The target was the FAS1 domain of Arabidopsis thaliana fasciclin-like arabinogalactan protein 4.

Target sequence: INVTAVLSSFPNLSSFSNLLVSSGIAAELSGRNSLTLLAVPNSQFSSASLDLTRRLPPSALADLLRFHVLLQFLSDSDLRRIPPSGSAVTTLYEASGRTFFGSGSVNVTRDPASGSVTIGSPATKNVTVLKLLETKPPNITVLTVDSLI

Starting antibody Fv, numbered sequentially along each chain: VH: DVQLQESGPSLVKPSQTLSLTCSVTGDSIEYDGWSWIRKFPGNRLEYMGYVSSDDSTRYNPSLKSRISITRDTSKNQYYLDLNSVTTEDTATYYCANHLLSYWGQGTLVTVSA VL: DIVLTQSPATLSVTPGNSVSLSCRASQSVSNILHWYQQKSHESPRLLIKYASTLESGIPSRFSGSGSGTDFTLSINSVETEDFGMYFCQQGLKFPATFGGGTKLEIK

A model of the two together, with the target as the first chain:
Amino acid sequence: INVTAVLSSFPNLSSFSNLLVSSGIAAELSGRNSLTLLAVPNSQFSSASLDLTRRLPPSALADLLRFHVLLQFLSDSDLRRIPPSGSAVTTLYEASGRTFFGSGSVNVTRDPASGSVTIGSPATKNVTVLKLLETKPPNITVLTVDSLI
Amino acid sequence: DVQLQESGPSLVKPSQTLSLTCSVTGDSIEYDGWSWIRKFPGNRLEYMGYVSSDDSTRYNPSLKSRISITRDTSKNQYYLDLNSVTTEDTATYYCANHLLSYWGQGTLVTVSA
Amino acid sequence: DIVLTQSPATLSVTPGNSVSLSCRASQSVSNILHWYQQKSHESPRLLIKYASTLESGIPSRFSGSGSGTDFTLSINSVETEDFGMYFCQQGLKFPATFGGGTKLEIK
Repeated sequence: INVTAVLSSFPNLSSFSNLLVSSGIAAELSGRNSLTLLAVPNSQFSSASLDLTRRLPPSALADLLRFHVLLQFLSDSDLRRIPPSGSAVTTLYEASGRTFFGSGSVNVTRDPASGSVTIGSPATKNVTVLKLLETKPPNITVLTVDSLI
Repeated sequence: DVQLQESGPSLVKPSQTLSLTCSVTGDSIEYDGWSWIRKFPGNRLEYMGYVSSDDSTRYNPSLKSRISITRDTSKNQYYLDLNSVTTEDTATYYCANHLLSYWGQGTLVTVSA
Repeated sequence: DIVLTQSPATLSVTPGNSVSLSCRASQSVSNILHWYQQKSHESPRLLIKYASTLESGIPSRFSGSGSGTDFTLSINSVETEDFGMYFCQQGLKFPATFGGGTKLEIK
């Protein structure tokens, strides 16, 4: 999957798209057939978050970005069907073997009252899905989120 | 689709090194972790260890001094070496990805004099 | 190592009936518990990941539940191709460990 081609349709995702290219993650994803991308819009990059991405060692930045790649295609209907307890999803970080065993997945949860979707793990902060921007079944969904995980 | 295939000898003598190859087709091994698992007679499964995308390894403590897992991305293969085998090492050996979602067909290795 | 105890050891069922298989962990594994099917002379096949998430391509008659230490695999309306061995596997603490298995056989 060519994630830079997909993200090129959304100029407000340019900072996130550039990070995927400069980290080498965009090249890594070219061999994947099915994924959900958690993209941070330019408006949601705080100055602290941008500064963090510039200061992280290259391997740490790559691992951070791998956590934003879910190895499962999640359609709009999939998101609406998330049980109240949540749904565990494998990330690119977990598949790489670079983590200690068992720490690379996220839980996708949906508030039944508001319909709001949040994504996180006990080890990370939760982020809120803002919008489903793109779905190309069965290959890719692009979700925007309110911050880096 | 990703496919894994074990290859190597079916019979190994005690005290020798058991050496197996996993050939992966349908995707590159470069970016993922890769595992070895074995099943003993009587259906007991044992996780042996893995090699990660940065060539770091982690081995089951029960095997740590005897096991080595390596990879060759240019051949799209990864390998198991198990030293100083005994009849207790007789098992069906499987290769699999780190997530244990893709498995090879398994190869029976018998350790006998 | 985390010990996974599966029960029953053998379960006999008539096709069309439903069954539940149990896996109990010696300490909490959160939801990082997976279920596999293995038929004679075949490799293990992942059915359920993270306790309850159905793997792509697995029939919807399979479902999983539980968290912590107690987990259940359920098969609604067992079909003849479902007979074989079922294993649970924890992935929270290294090394990954497997249960002893439940044999599902025709009654």

All structures, and all judgements of whether a substitution strengthened, weakened or maintained binding, were computed rather than measured.

## Variant 1

Heavy D32K + heavy R58H + light T53S scored far below the starting baseline. Heavy Asp32 had formed a salt bridge with target Arg32, whereas lysine put two positive charges together, a plausible source of the penalty. Heavy His58 also lost the arginine's contact with target Phe100.

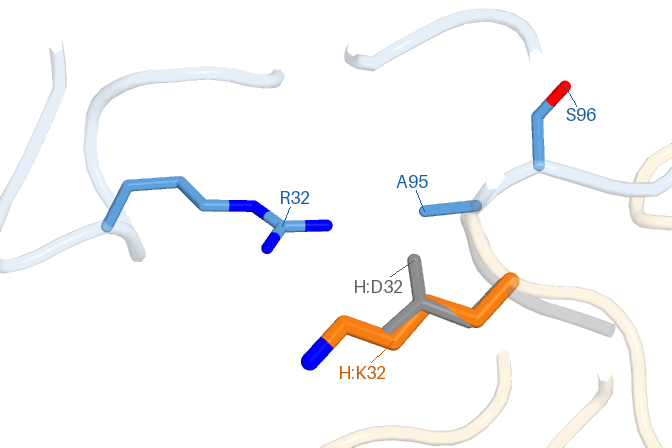
Heavy D32K near target Arg32, Ala95 and Ser96, with the old side chain gray, the new one orange and the target blue. Each close-up shows one of several predicted models, with close polar atoms joined by dashes; the discussion ignores those that don't recur across predictions.

## Variant 2

Light Y50Q + light T53Y + light Q89L was predicted to be deleterious. Light Tyr50 had rested against target Ala88 and Ser105 and hydrogen-bonded to Glu94; glutamine kept only marginal contact. That loss may have outweighed new hydrogen bonds from light Tyr53 to target Ser85 and Asn107, and light Leu89's contact with target Phe101.

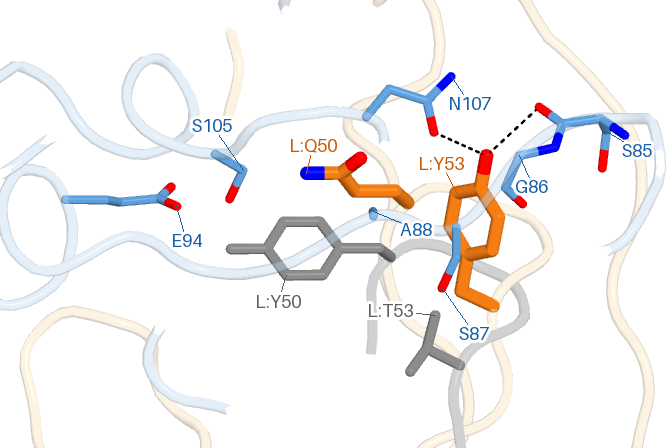
Light T53Y + light Y50Q beside target Ser85, Ala88, Glu94, Ser105 and Asn107.

## Variant 3

Heavy Y31H + heavy L99I + light K49R + light F94W came out ahead in the prediction and became the baseline. In the light framework, Arg49 hydrogen-bonded to target Thr90, where lysine had made no stable contact, and light Trp94 reached target Phe101. Light Thr53 and Leu54 gained hydrogen bonds to target Ala88 and Gln72, respectively.

Heavy His31 still met target Glu28, while heavy Ile99 retained target Thr90 and Glu94 but not Ala95. Better light-chain anchoring may explain the gain, although no substitution was isolated.

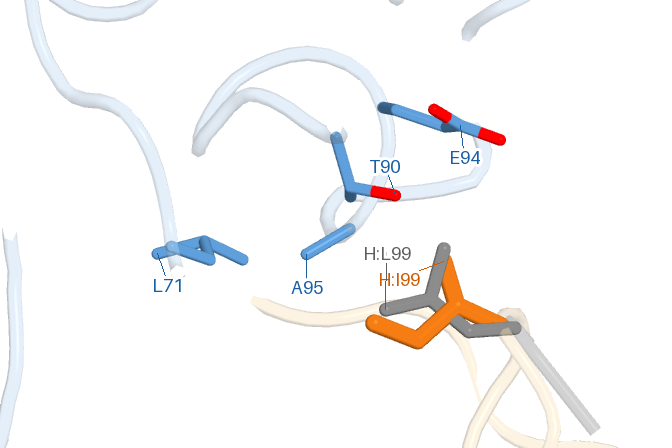
Heavy L99I among target Leu71, Thr90, Glu94 and Ala95.

## Variant 4

Heavy D32Y + light R49K was expected to reduce affinity. Heavy Tyr32 exchanged the salt bridge for nonpolar contact with target Leu92 and Ala95. Light Lys49, with less hydrogen-bonding capacity than arginine, lost the bond to target Thr90, and light Leu54 released target Gln72. Either substitution could have been responsible.

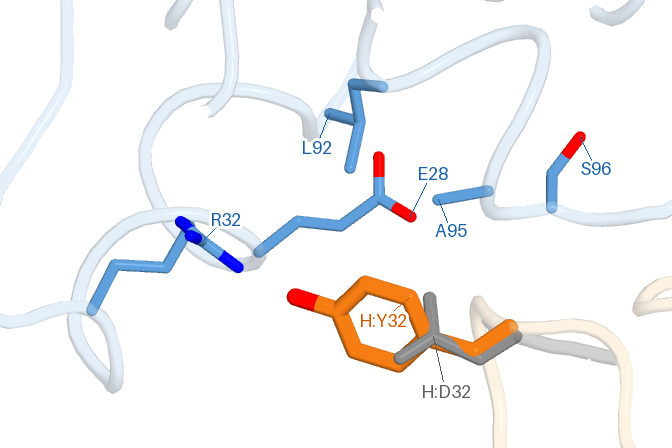
Heavy D32Y near target Arg32, Leu92 and Ala95.

## Variant 5

Heavy H31Y + heavy S56D was predicted to be neutral, leaving the baseline unchanged. Either ring at heavy 31 lay against target Glu28, and neither residue at heavy 56 engaged the target consistently. Histidine therefore seemed unlikely to have driven the gain in variant 3.

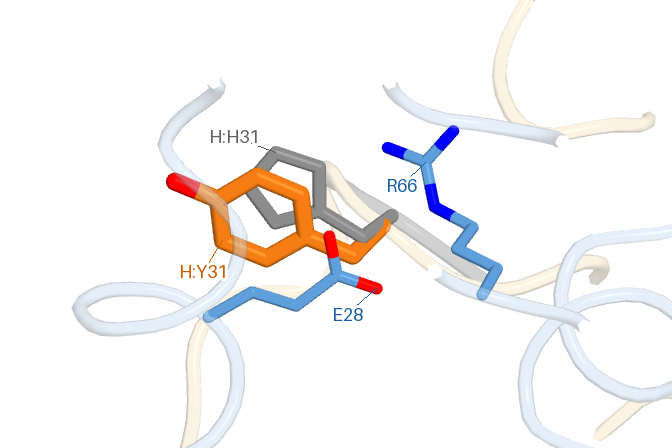
Heavy H31Y beside target Glu28 and Arg66.

## Variant 6

Heavy D27F + heavy S52P scored above the baseline and replaced it. The phenyl ring at heavy 27 extended the aspartate's contact with target Gly31 to Arg32. Heavy Pro52 touched target Gly97 and Arg98, as serine had, so any benefit from it may have come from stiffening CDR-H2.

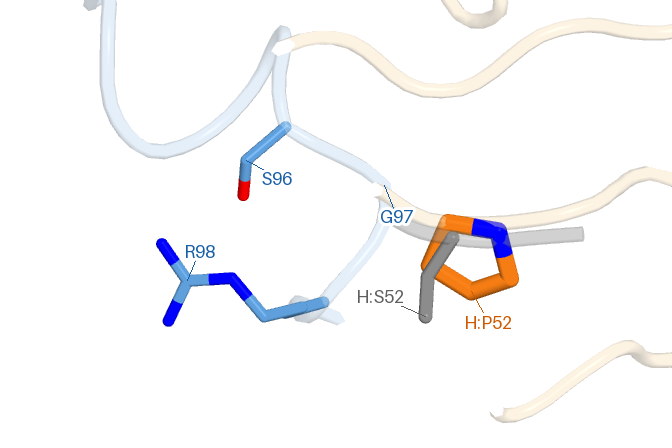
Heavy S52P against target Ser96, Gly97 and Arg98.

## Variant 7

Heavy F27D + heavy H31Y + heavy P52E + light W94A came out far behind in the prediction. No reliable binding mode emerged, so contacts could not explain the result. The variant did remove both newly adopted residues, along with the light-chain tryptophan that by then lay against target Phe100.

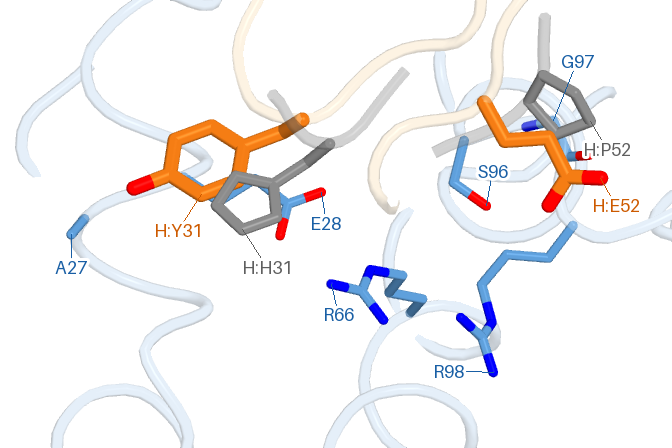
Heavy P52E + heavy H31Y with target Glu28, Arg66, Gly97 and Arg98.

## Variant 8

Heavy F27W + heavy D32R + heavy Y50F + light S56G was expected to hurt. Heavy Trp27 and Arg32 gained hydrogen bonds to the target backbone at Gly31 and Glu28, respectively, and heavy Phe50 preserved contact with target Gly97. However, heavy Arg32 faced the target's own Arg32, suggesting the same repulsion as with lysine. Light Gly56 gave up the serine's faint contacts.

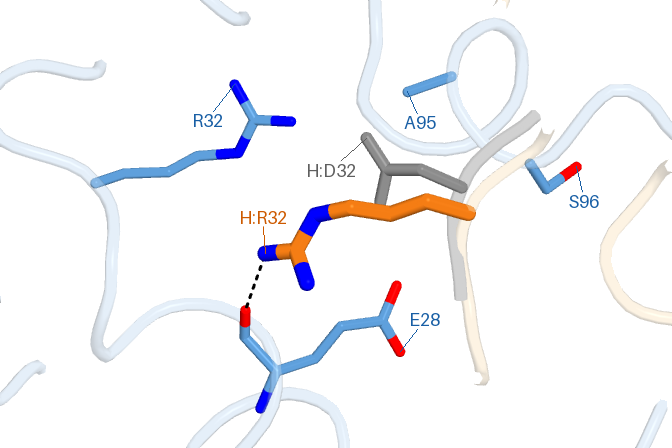
Heavy D32R near target Glu28, Arg32 and Ala95.

## Variant 9

Heavy P52G + heavy I99P scored below the baseline. Heavy Gly52, lacking a side chain, lost target Arg98 and only grazed Ser96 and Gly97. Heavy Pro99 touched target Phe101 instead of Thr90, Glu94 and Ala95, suggesting that its ring filled the isoleucine's site poorly.

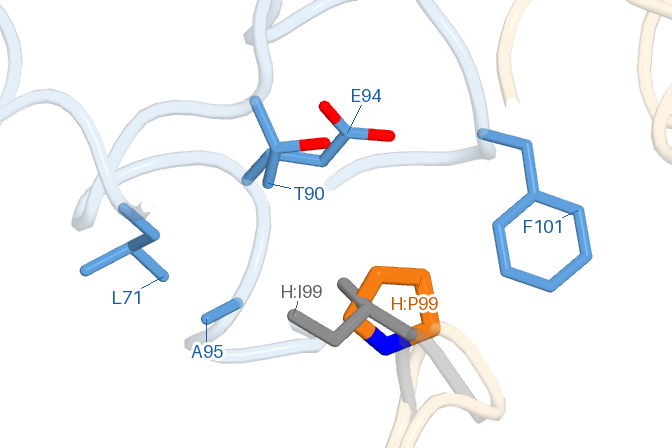
Heavy I99P with target Thr90, Glu94, Ala95 and Phe101.

## Variant 10

A deleterious effect was predicted for heavy H31Y + heavy D32H + heavy P52S + light R49K. Heavy His32 replaced the salt bridge to target Arg32 with a hydrogen bond, heavy Ser52 lost target Arg98, and light Lys49 again failed to bond with target Thr90. A backbone hydrogen bond between heavy Gly33 and target Ser96 also disappeared, so the cost may have been shared.

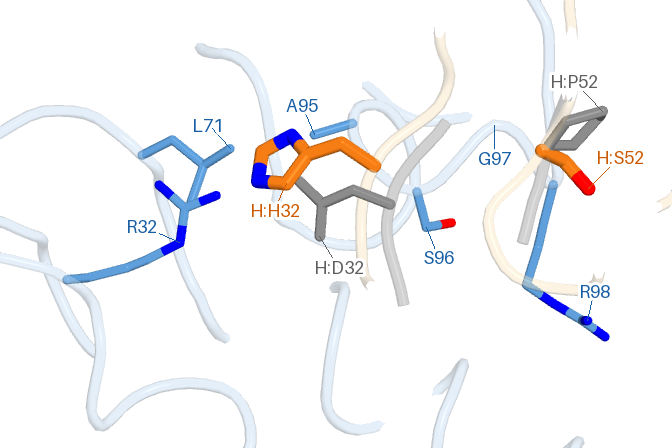
Heavy D32H + heavy P52S near target Arg32, Ala95, Gly97 and Arg98.

## Variant 11

Heavy D54Y + light R49H + light S56T was expected to reduce affinity sharply. Heavy Tyr54 still met target Arg98, but without a complementary charge, and heavy Pro52 and Ser53 lost their hold on that arginine. Light His49, probably too short, lost the hydrogen bond to target Thr90, while light Thr56 made no lasting contact.

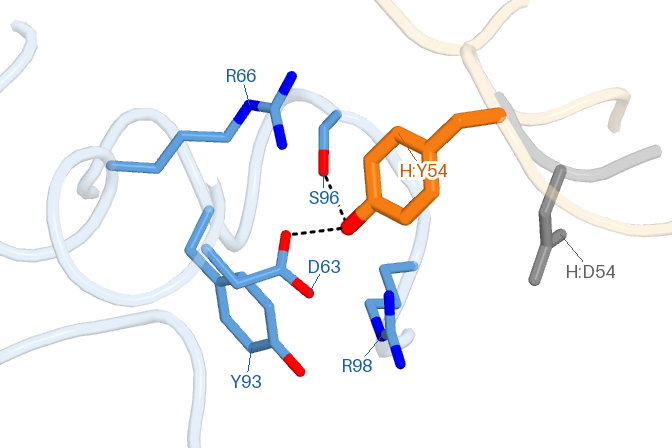
Heavy D54Y near target Arg66, Tyr93 and Arg98.

## Variant 12

Light T53Y + light W94L came out behind in the prediction. Light Thr53 had hydrogen-bonded to the backbone of target Ala88, whereas tyrosine merely brushed target Gln72, without the bonds seen in variant 2. The smaller light Leu94 kept little of the tryptophan's contact with target Phe100. Both losses plausibly contributed.

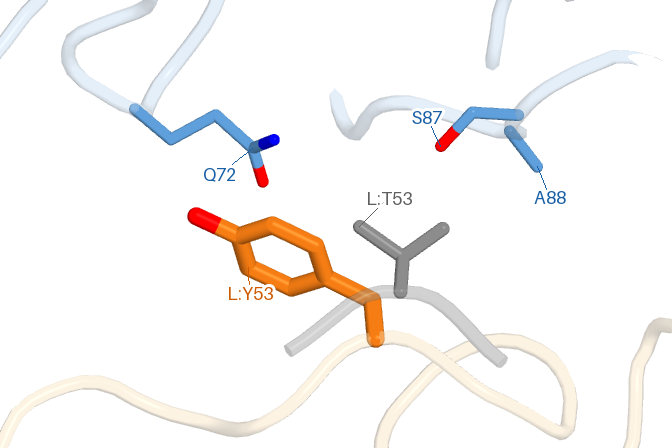
Light T53Y beside target Gln72, Ser87 and Ala88.

## Variant 13

Heavy D32A + heavy I99P + light T53I scored far below the baseline. Heavy Ala32 removed the salt bridge while offering little surface in return, and heavy Pro99 again lost target Thr90 and Ala95. Light Ile53 lay against target Ser87, Ala88 and Asn107, but lacked a hydroxyl to preserve the threonine's hydrogen bond.

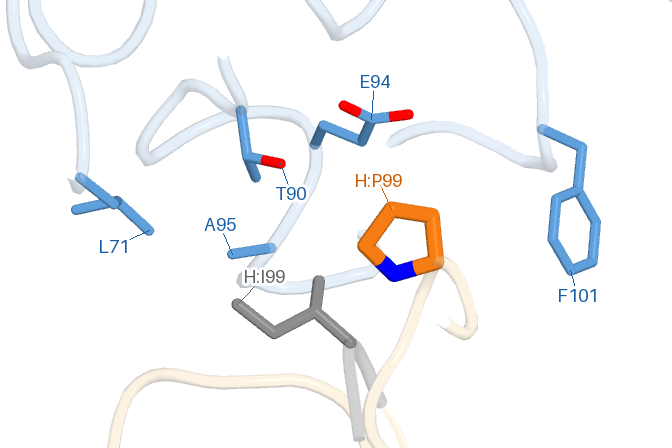
Heavy I99P near target Leu71, Thr90, Glu94, Ala95 and Phe101.

## Variant 14

Heavy D32L + heavy H98I + light E55Q was predicted to be beneficial and was carried forward. Heavy Leu32 kept contact with target Ala95, giving up the salt bridge but also the aspartate's proximity to the like-charged target Glu28. Heavy Ile98 extended the histidine's contact with target Gly97 to Ala95 and Phe101, a surface suited to a nonpolar side chain.

Light Gln55 made only slight contact with target Gln72, but light Arg49 gained a salt bridge to target Glu94, perhaps freed by the removal of a nearby negative charge. Light Ser56 also bonded to the backbone of target Phe73. Although the contributions could not be separated, the salt bridge at heavy 32 was dispensable in this setting.

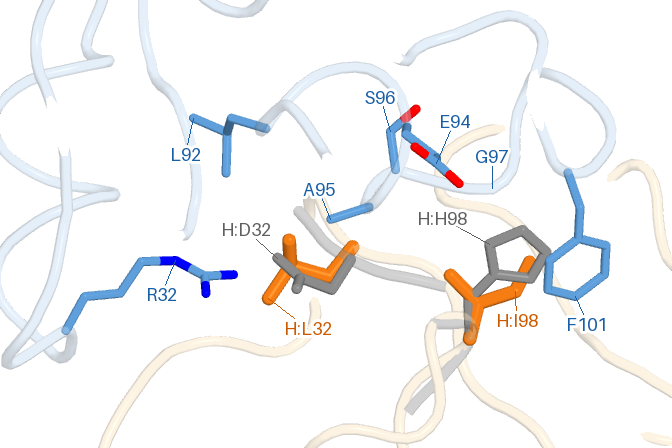
Heavy H98I + heavy D32L with target Arg32, Ala95, Gly97 and Phe101.

## Variant 15

Light S56F + light G91Y + light K93V was expected to hurt considerably. Light Phe56 traded the hydrogen bond to target Phe73 for contact with Gln72, Leu74 and Asp78. Light Tyr91 leaned against target Phe101, and light 93 remained uninvolved. Light Arg49 and Thr53 lost their bonds to target Thr90 and Ala88, suggesting that the added rings displaced the light chain.

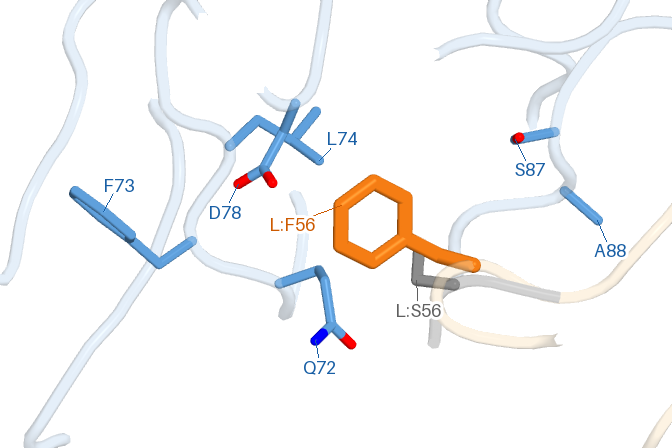
Light S56F near target Gln72, Phe73, Leu74 and Asp78, with the old binder laid onto the new pose.

## Variant 16

For heavy H31L + heavy G33A, the predicted loss of affinity was large. Heavy Leu31 still touched target Glu28. Heavy Gly33 had made backbone hydrogen bonds to target Ala95 and Ser96, but alanine kept only the first. Its methyl group may have hindered close approach, since heavy Pro52 and Ile98 also lost contact with target Arg98 and Gly97, respectively.

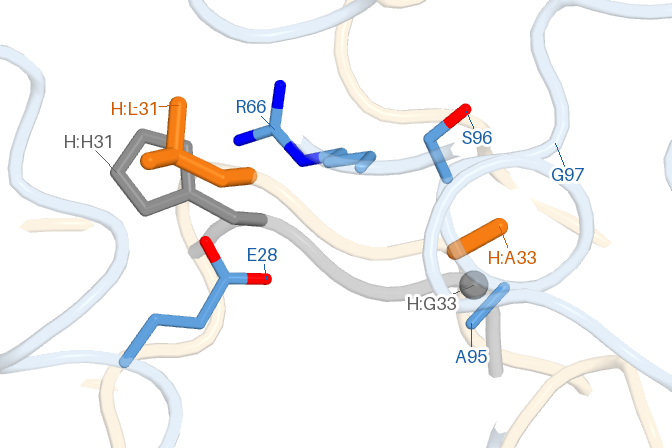
Heavy H31L + heavy G33A beside target Glu28, Ala95 and Ser96.

## Variant 17

Heavy E30D + heavy S53N + heavy D54E + heavy I98K came out far behind in the prediction. Heavy Asn53 lost the serine's hydrogen bonds to target Ser96 and Arg98, although heavy Glu54 formed a salt bridge with the latter. Heavy Lys98 bonded to target Glu94 and Thr99, probably a poor exchange for the isoleucine's nonpolar fit. Heavy 30 stayed out of contact.

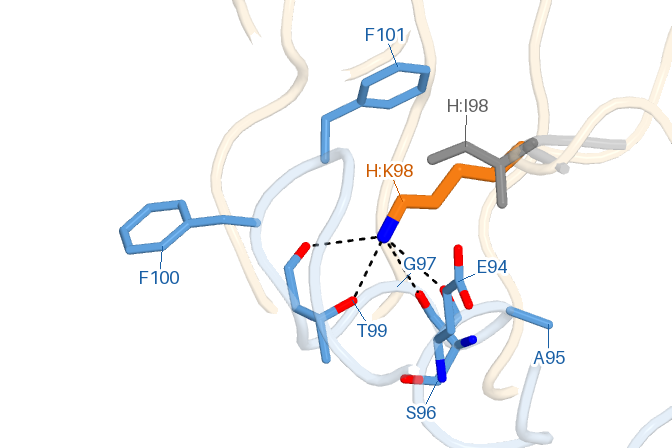
Heavy I98K among target Glu94, Ala95, Gly97, Thr99 and Phe101.

## What the predictions favored

Variant 14 was the best design, scoring far above the start with a confidently modelled interface. It combined the substitutions of variants 3, 6 and 14.

Final sequence: VH: DVQLQESGPSLVKPSQTLSLTCSVTGFSIEHLGWSWIRKFPGNRLEYMGYVPSDDSTRYNPSLKSRISITRDTSKNQYYLDLNSVTTEDTATYYCANIILSYWGQGTLVTVSA VL: DIVLTQSPATLSVTPGNSVSLSCRASQSVSNILHWYQQKSHESPRLLIRYASTLQSGIPSRFSGSGSGTDFTLSINSVETEDFGMYFCQQGLKWPATFGGGTKLEIK

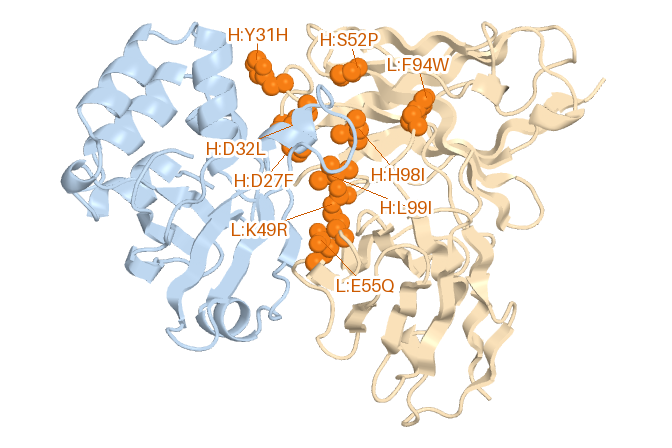
The final complex, with the target pale blue, the binder pale orange and side chains that differ from the start as orange spheres.

The heavy chain carried the interface around target Glu94 to Arg98. The predictions favored glycine at heavy 33 and serine at 53 for backbone pairing, proline at 52, and aliphatic side chains at 32, 98 and 99. Peripherally, they favored phenylalanine at heavy 27 and accepted histidine or tyrosine at 31.

On the light chain, they favored arginine at 49 for target Thr90 and Glu94, tyrosine at 50, a neutral glutamine at 55, and small hydroxyl side chains at 53 and 56 for the target backbone. Since substitutions were always combined, these individual preferences remained inferences. The predictions argued against positive charge at heavy 32 or 98, proline at heavy 99, a side chain at heavy 33, and bulk at light 53 or 56 that bought contact at the expense of hydrogen bonds.